The surface this binder covered combines an exposed strand edge, a hydrophobic patch beside it, and a helical face where aromatic side chains sit among acidic ones. It belongs to a halobacterial output domain-containing protein from Natrinema, and the sequence here may be just one domain of it.

Target sequence: MNTDADQITIDATSSPSESIVMEIAKRDNTSPFEMQPLYEVIDPEALDTLFKRGMKGDVMFEYAGYEVTVTGSTSNEILLSGADGE

The starting design was a 93-residue minibinder that paired a strand with that edge and laid helices across the neighboring surface.

Starting sequence: QRRSSYGWVRVNVDLDDPSLTDEQRKAAAALNAGIISHDPDRIVRRLLRILAKANPLKESEELARAAYELLREKGLDAVIEYLRRTFGVRPEQ

Predicted starting complex, target first:
């Protein structure tokens, strides 16, 4: 049963920074190259470094009209919320 | 220390967790302080990786070389415009 459609599990070969951009581009039906650059909001290298090993913790920020939460655990997860305009 | 232009980054990490590396601790501190590195070479690398995911049939070594040469000659905005104009296909299908 899927009760949280906004949550995405990041596989071991993907980075949080790339996954956030690609998923938002899909949801907004737009190109990643037409979106606000992620580095204007958060350091993508620092974000990816922090979550490399399933770190226990989370990082929350606003980006491209979403509240983005990256949660580290045995697998990293991204939660996107706040896209009220759909 | 500087703030991000679009809001605050909230970092919830136990810095005393012995499984964290020093590199991870530095990254957490940088994120919490709103510090953002704007290294153009790394930005271009990430754009090319995103292009490869969005349009796998178009990746090539020649494209990467052209993008880095354009970055050196005309700067990041030129690379972004080049990629958008050439490969700006939306992920709709």
């Amino acid at each position: 049963m899927n009760t949280d459609a906004d949550q995405i599990t990041i596989d071991a070969t993907s980075s949080p920074s790339e996954s956030i951009v690609m998923e938002i581009a899909k949801r907004d039906n737009t190109s990643p190259f037409e979106m606000q650059p992620l580095y204007e909001v958060i350091d993508p290298e620092a974000l990816d470094t922090l979550f490399k090993r399933g770190m226990k913790g989370d990082v929350m920020f606003e980006y491209a009209g979403y509240e983005v939460t990256v949660t580290g655990s045995t697998s990293n997860e991204i939660l996107l919320s706040g896209a009220d305009g759909e | 220390q500087r703030r991000s232009s679009y809001g605050w980054v909230r970092v919830n990490v136990d810095l005393d967790d012995p499984s964290l590396t020093d590199e991870q601790r530095k990254a957490a501190a940088a994120l919490n302080a709103g510090i953002i590195s704007h290294d153009p070479d790394r930005i271009v690398r990430r754009l090319l990786r995103i292009l490869a995911k969005a349009n796998p049939l178009k990746e090539s070594e020649e494209l990467a070389r052209a993008a880095y040469e354009l970055l050196r000659e005309k700067g990041l905005d030129a690379v972004i415009e080049y990629l958008r104009r050439t490969f700006g296909v939306r992920p709709e299908q």

All structures and binding effects here are computed estimates, untested by experiment. At each step, a script made changes to the best design so far, called the incumbent.

## Step 1: V13A, I35V, E92M

All three changes fell in binder loops. Val13 rested against target Leu50 and Met55, Ile35 grazed target Asp43, and Glu92 had no steady partner.

Scoring suggested roughly unchanged binding, so the starting design stayed. Ala13 kept target Met55 but no longer reached Leu50, hinting that this particular contact was dispensable.

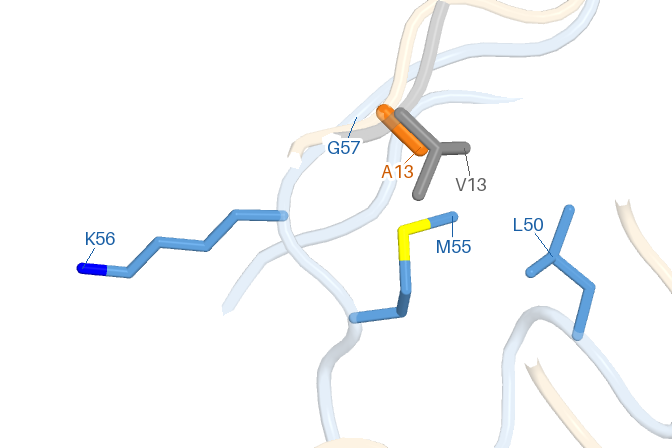
V13A beside target Leu50 and Met55, with the old side chain in gray, the new one in orange and target residues in blue. The close-ups each come from a single predicted structure, whose polar contacts are dashed; the discussion ignores those that don't recur across predictions.

## Step 2: Q24F, I35H, P91S

Gln24, in the binder's first helix, lay against target Leu50 and hydrogen-bonded to its backbone. In the loops, Ile35 brushed target Asp43 and Pro91 met target Ala25.

Predicted binding after these changes was weaker. Phe24 found target Thr49, Arg53 and Met55, but its ring could not supply the hydrogen bond, and neither His35 nor Ser91 held a steady contact. Any of these losses could have contributed.

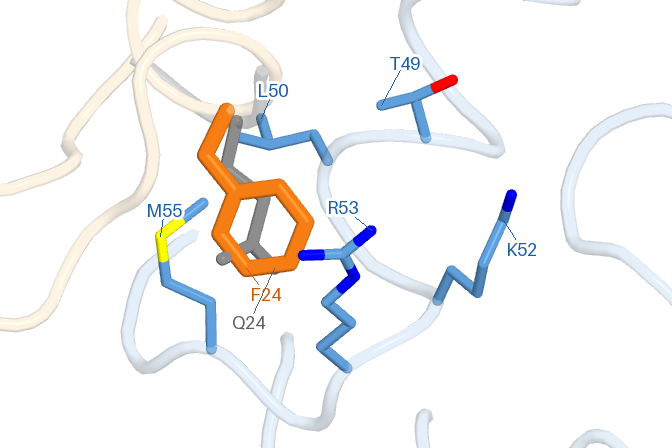
Q24F with target Thr49, Leu50, Arg53 and Met55.

## Step 3: S37D, V89G

The binder's loop residue Ser37 used its backbone to hydrogen-bond with target Asp43. Val89, near the binder's tail, only skimmed target Ser31.

This variant was a better predicted binder and became the incumbent. Asp37 kept the backbone bond, and binder Ile50 and Phe87 both gained contact with target Phe33. Flexible Gly89 may have let the tail settle around that ring, though neither change was tested alone.

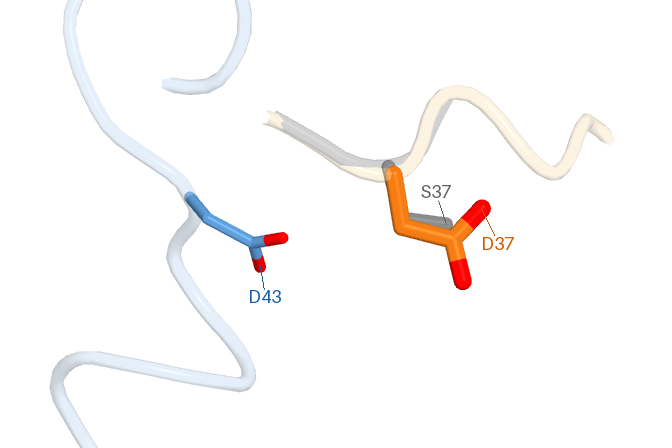
S37D next to target Asp43.

## Step 4: D37R, I80A

The newly installed Asp37 was bonded through its backbone to target Asp43, while Ile80, in the binder's fourth helix, lightly touched target Tyr39.

Scoring suggested far poorer binding. Arg37 added a salt bridge to target Asp43, but Ala80 had no steady contact and binder Ile36 lost target Tyr39. Looser packing around that tyrosine may have outweighed an attractive charge pair.

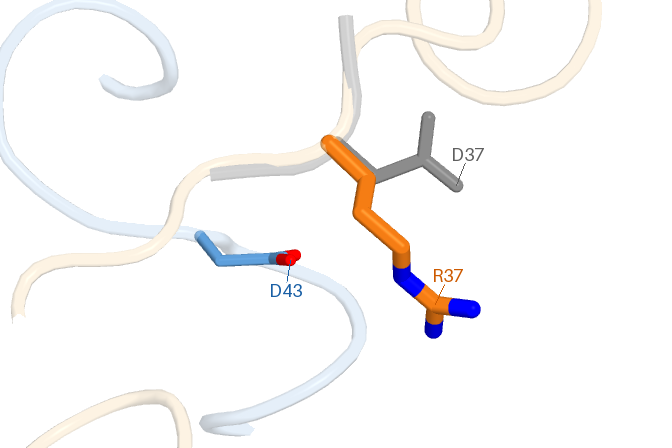
D37R next to target Asp43.

## Step 5: I50L, K53R, N55Y

In the binder's second helix, Ile50 touched target Glu18, Val21, Pro32 and Phe33, and Lys53 hydrogen-bonded to target Ser14 while lying along Glu18 and Met22. Binder Asn55, in the following loop, had no stable contact.

Modeled binding afterward was stronger, and all three changes were carried forward. Binder Leu50 added target Met22, although binder Leu47 lost Phe33. Arg53 formed a salt bridge with target Glu18 and a hydrogen bond with Ser19. Arginine's broad charged tip can serve several partners at once, which plausibly helped.

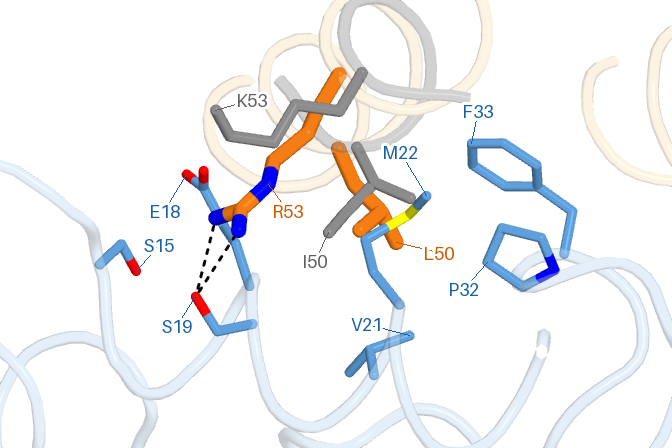
I50L and K53R among target Glu18, Ser19, Val21, Met22, Pro32 and Phe33.

## Step 6: Y6N, E23Q

Binder Tyr6, in a loop, made glancing contact with target Glu40 and Glu62. Glu23, in the first helix, leaned on target Thr49.

The variant was predicted to bind about as well as the incumbent, which stayed. Asn6 just reached target Glu62 and Gln23 only grazed Thr49, suggesting that both positions were peripheral.

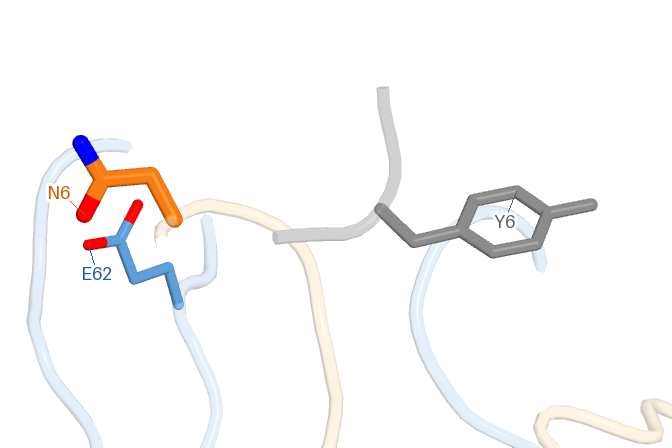
Y6N near target Glu62, with the old binder laid onto the new pose.

## Step 7: L31Q, F87Q

Leu31, in the binder's first helix, nestled among target Ile42, Ala46 and Leu50. Loop residue Phe87 touched target Phe33 and made a backbone hydrogen bond to Ser31.

Scoring the pair suggested much poorer binding. Gln31 bonded to the backbone of target Asp43 but kept only Ala46 of its hydrophobic partners, and Gln87 disengaged. Polar amides were probably poor substitutes on these greasy surfaces.

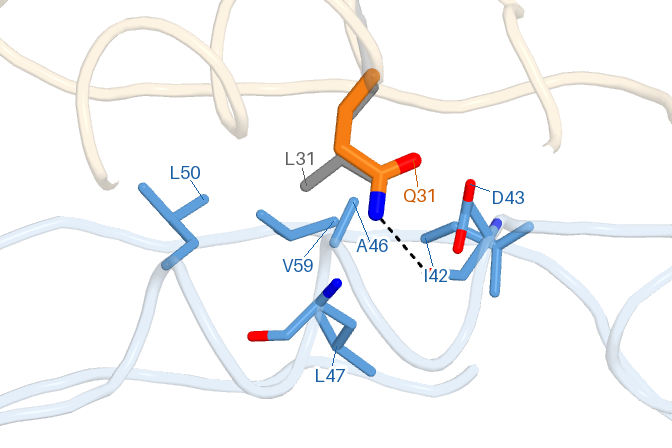
L31Q with target Ile42, Asp43, Ala46 and Leu50.

## Step 8: R46W, L51A

Arg46, in the binder's second helix, was well connected: it had a salt bridge to target Asp48, hydrogen bonds to Ser17 and the Pro44 backbone, and packing against Pro44 and Glu45. Binder Leu51 touched target Phe33.

Computed binding after the changes was stronger, making this the incumbent. Trp46 kept a hydrogen bond to target Ser17 and spread across Val21, Leu38, Tyr39 and Pro44, while Ala51 still reached Phe33. Binder Arg42 and Arg45 gained salt bridges to target Glu45, and binder Leu47 regained Phe33. Tryptophan likely suited this site because it can cover hydrophobic surface while donating a hydrogen bond, though L51A may also have contributed.

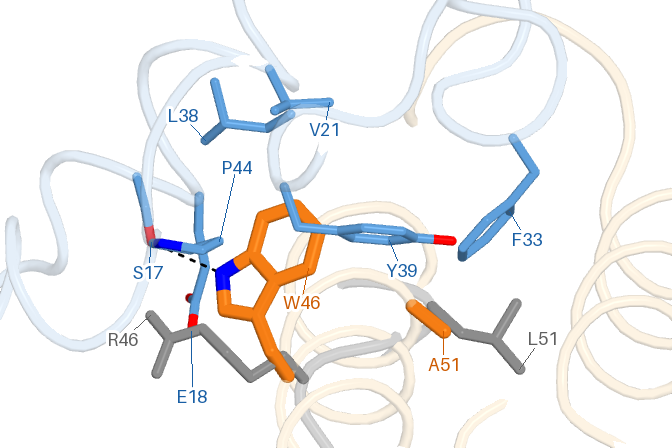
R46W and L51A with target Ser17, Val21, Phe33, Leu38, Tyr39 and Pro44.

## Step 9: V9E, A51V, Y55L

Val9, just before the binder's strand, sat against target Ile42, and Ala51 touched target Phe33. Binder Tyr55 by now hydrogen-bonded to target Ser31 and covered Pro32 and Phe33.

This variant was a worse predicted binder than the incumbent. Glu9 made only faint contacts and Leu55 no steady ones, while Val51 kept target Phe33. Placing a charge by a hydrophobic patch and removing the tyrosine were both plausible costs.

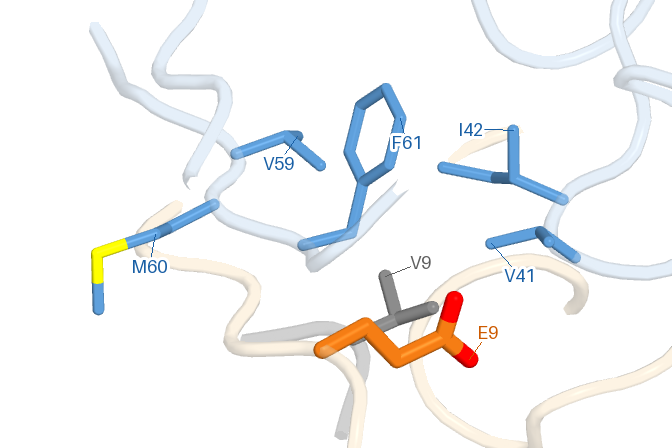
V9E near target Val41, Ile42, Met60 and Phe61.

## Step 10: R53H, L76A, F87I

Binder Arg53 engaged target Glu18, Ser19 and Met22. Leu76, in the fourth helix, met target Tyr39, and Phe87 met target Phe33.

Scoring suggested poorer binding. His53, shorter and usually neutral, traded the salt bridge with target Glu18 for a hydrogen bond and lost Ser19. Ala76 fell short of target Tyr39, whereas Ile87 retained Phe33. The shorter reach at 53 and 76 may explain the decline.

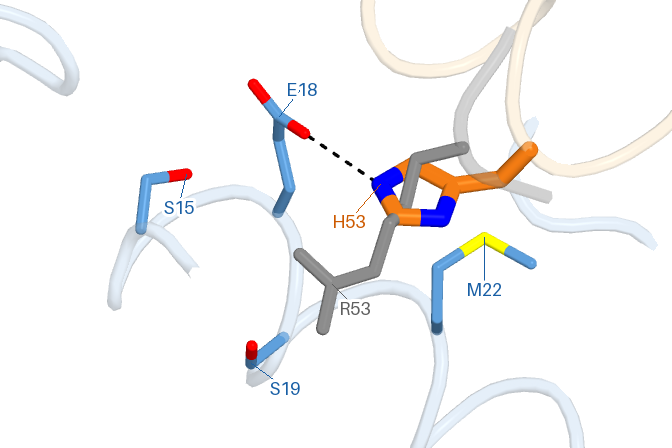
R53H beside target Glu18, Ser19 and Met22.

## Step 11: N12H, V13I

Asn12, in the binder's strand, paired backbone to backbone with target Asp58 and added a side-chain hydrogen bond. Val13 contacted target Leu50 and Met55.

Predicted binding afterward was about the same, and the incumbent remained. His12 lost the side-chain bond but preserved the pairing, and Ile13 kept only target Met55. The backbone pairing was apparently enough here.

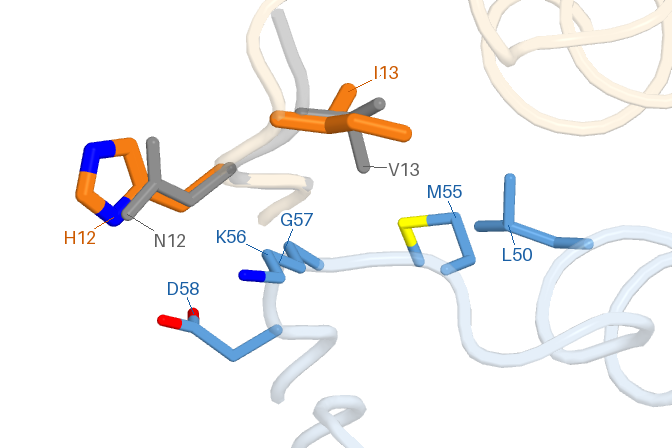
V13I and N12H with target Leu50, Met55 and Asp58.

## Step 12: N12D, L20M, L50F

Binder Asn12 bonded to target Asp58, and loop residue Leu20 rested on target Met55. The binder's Leu50 lay among target Glu18, Val21, Pro32 and Phe33.

The variant was modeled as a worse binder than the incumbent. Asp12 put a negative charge next to target Asp58, and Met20 slipped off Met55. Phe50 added target Met22, but nearby binder Trp46 lost Leu38 and Tyr39. Charge repulsion and crowding by the larger ring were both possible causes.

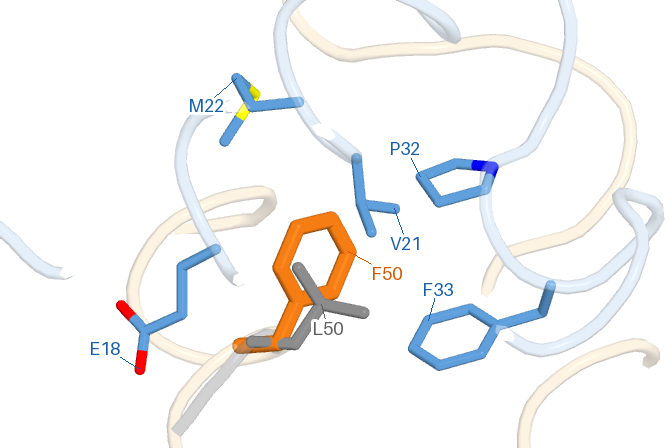
L50F among target Glu18, Val21, Met22, Pro32 and Phe33.

## Step 13: R10G, A51Q

In the binder's strand, Arg10 paired with the backbone of target Met60 and also packed against that residue. Binder Ala51 touched target Phe33.

Scoring pointed to poorer binding. Gly10 kept the backbone bond but lost the packing, and glycine tends to destabilize strands. Gln51 still met target Phe33, but binder Leu47 no longer did, so either change could have been responsible.

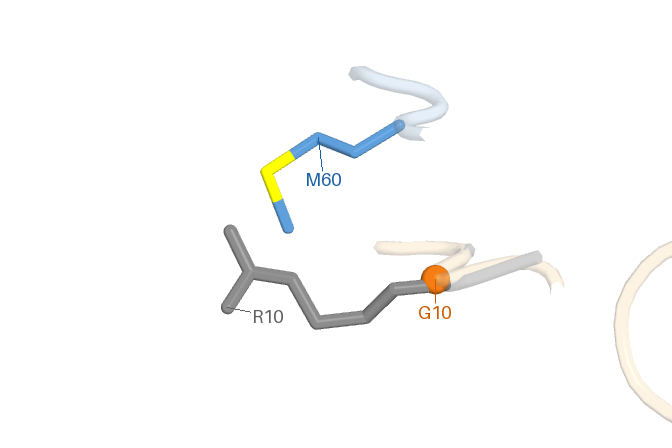
R10G opposite target Met60.

## Step 14: E23Q, D37I, L76E

Binder Glu23 now only brushed target Thr49. Asp37 held its backbone bond to target Asp43, and Leu76 lay against target Tyr39.

Binding after these changes was predicted to be weaker. Contacts at 23 and 37 were unchanged, but Glu76 scarcely reached the tyrosine. Since E23Q had been tolerated in step 6, the likelier costs were the new charge at 76 or an effect of Ile37 on its own loop.

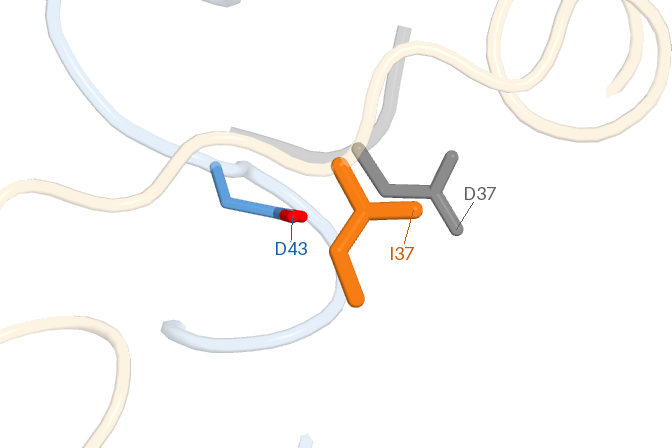
D37I next to target Asp43.

## Step 15: L20I, L47P

Binder Leu20 touched target Met55. The binder's Leu47, within the second helix, spanned target Phe33 and Tyr39.

This was a far worse predicted binder than the incumbent. Ile20 kept its contact, while Pro47 lost target Tyr39 and hardly reached Phe33. Proline lacks the backbone hydrogen a helix relies on, so it probably also disturbed this heavily used helix.

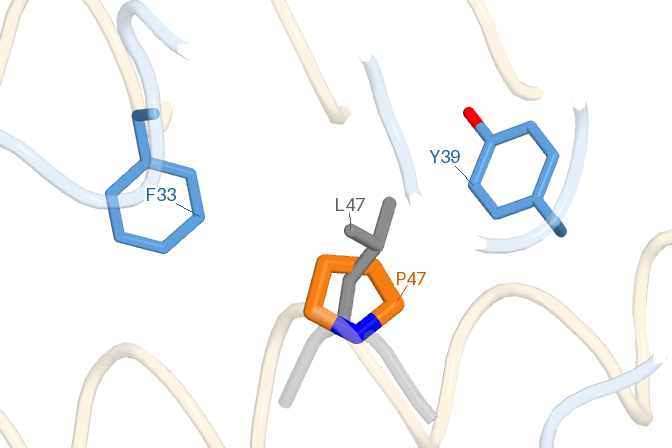
L47P with target Phe33 and Tyr39.

## Step 16: N12F, A54I, R84M

Binder Asn12 bonded to target Asp58, and Ala54, ending the second helix, skimmed target Met22 and Pro32. Arg84, in the fourth helix, touched target Phe33 and hydrogen-bonded to its backbone.

Scoring suggested poorer binding. Ile54 gained packing with target Met22, Pro32 and Phe33, but binder Tyr55 lost Phe33, and Phe12 and Met84 gave up side-chain hydrogen bonds. The added hydrophobic bulk seemingly did not repay those losses.

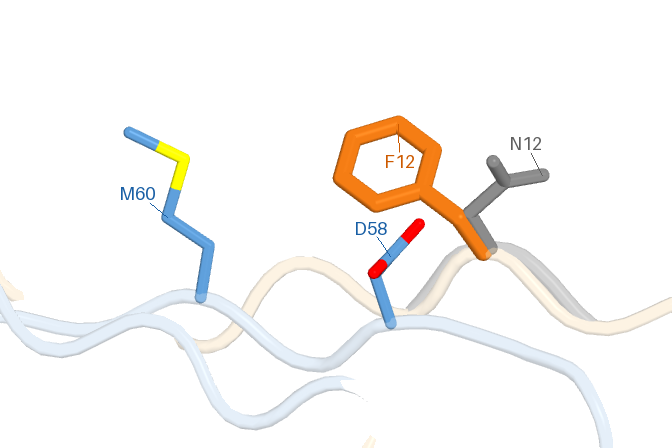
N12F near target Asp58 and Met60.

## Step 17: A27L, W46L

Ala27, in the binder's first helix, fitted against target Ala46, Thr49 and Leu50. Binder Trp46 covered target Ser17, Val21, Leu38, Tyr39 and Pro44.

Modeled binding afterward was much weaker. Leu46 retained only target Pro44, and binder Leu27, Val13 and Ala28 all lost target Leu50. One leucine was probably too small for its site, and the other large enough to wedge the surfaces apart.

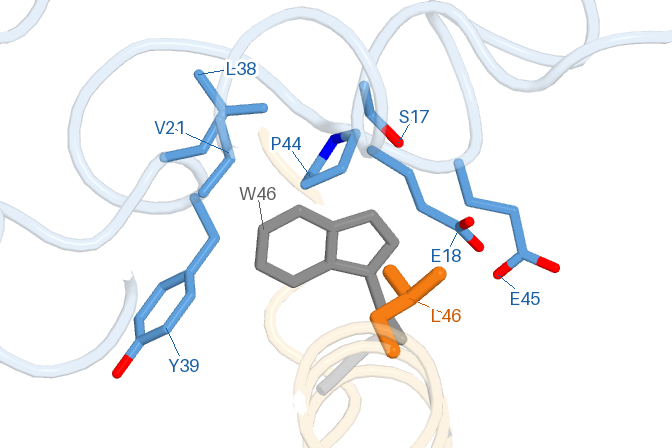
W46L with target Ser17, Val21, Leu38, Tyr39 and Pro44.

## Step 18: L31M, L47F, L76N

Three binder leucines changed. Leu31 had touched target Ile42, Ala46 and Leu50, Leu47 had spanned target Phe33 and Tyr39, and Leu76 had met that same tyrosine.

The variant was predicted to bind far worse than the incumbent. Met31 exchanged target Ile42 for target Leu47, and binder Ala27 lost target Leu50. Phe47 kept both aromatic partners, while Asn76 made no steady contact. Altered fit and thinner cover of target Tyr39 may both have mattered.

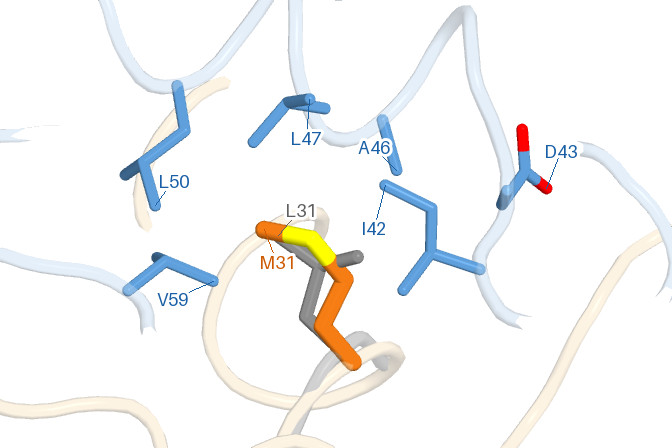
L31M among target Ile42, Ala46, Leu47 and Leu50.

## The final design

The best design was the one from step 8, carrying S37D, R46W, I50L, L51A, K53R, N55Y and V89G. Its predicted binding was far better than that of the start, and its interface was modeled with confidence.

Final sequence: QRRSSYGWVRVNVDLDDPSLTDEQRKAAAALNAGIIDHDPDRIVRWLLRLAARAYPLKESEELARAAYELLREKGLDAVIEYLRRTFGGRPEQ

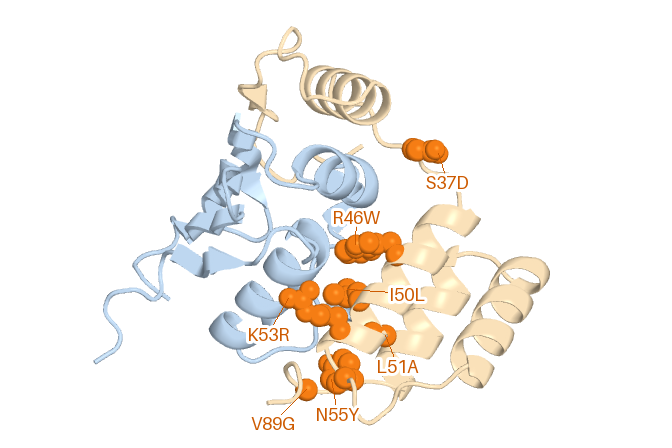
The final complex, with the target in pale blue, the binder in pale orange and side chains that differ from the start as orange spheres.

## What this target wants

Because changes came in groups, preferences at single positions are inferences. The predictions favored close hydrophobic cover of target Val21, Pro32, Phe33 and Tyr39, supplied by binder Trp46, leucines at 47, 50 and 76, a small Ala51, and aromatic rings at 55 and 87. Against the patch formed by target Ile42, Ala46 and Leu50, they favored binder Val9, a small Ala27 and Leu31.

Around that packing, the favored design paired binder strand residues 10 and 12 with target Met60 and Asp58, reached target backbone through Gln24 and Arg84, and kept Asp37 in its loop. Binder arginines at 42, 45, 49 and 53 met the target's acidic Glu18, Asp43, Glu45 and Asp48.

Predicted binding fell in variants with polar residues at binder positions 9, 31, 76 or 87, an acid facing target Asp58, glycine in the strand, proline in the second helix, or extra bulk at 27, 50, 51 or 54. An added salt bridge or hydrogen bond did not rescue variants that also gave up hydrophobic packing.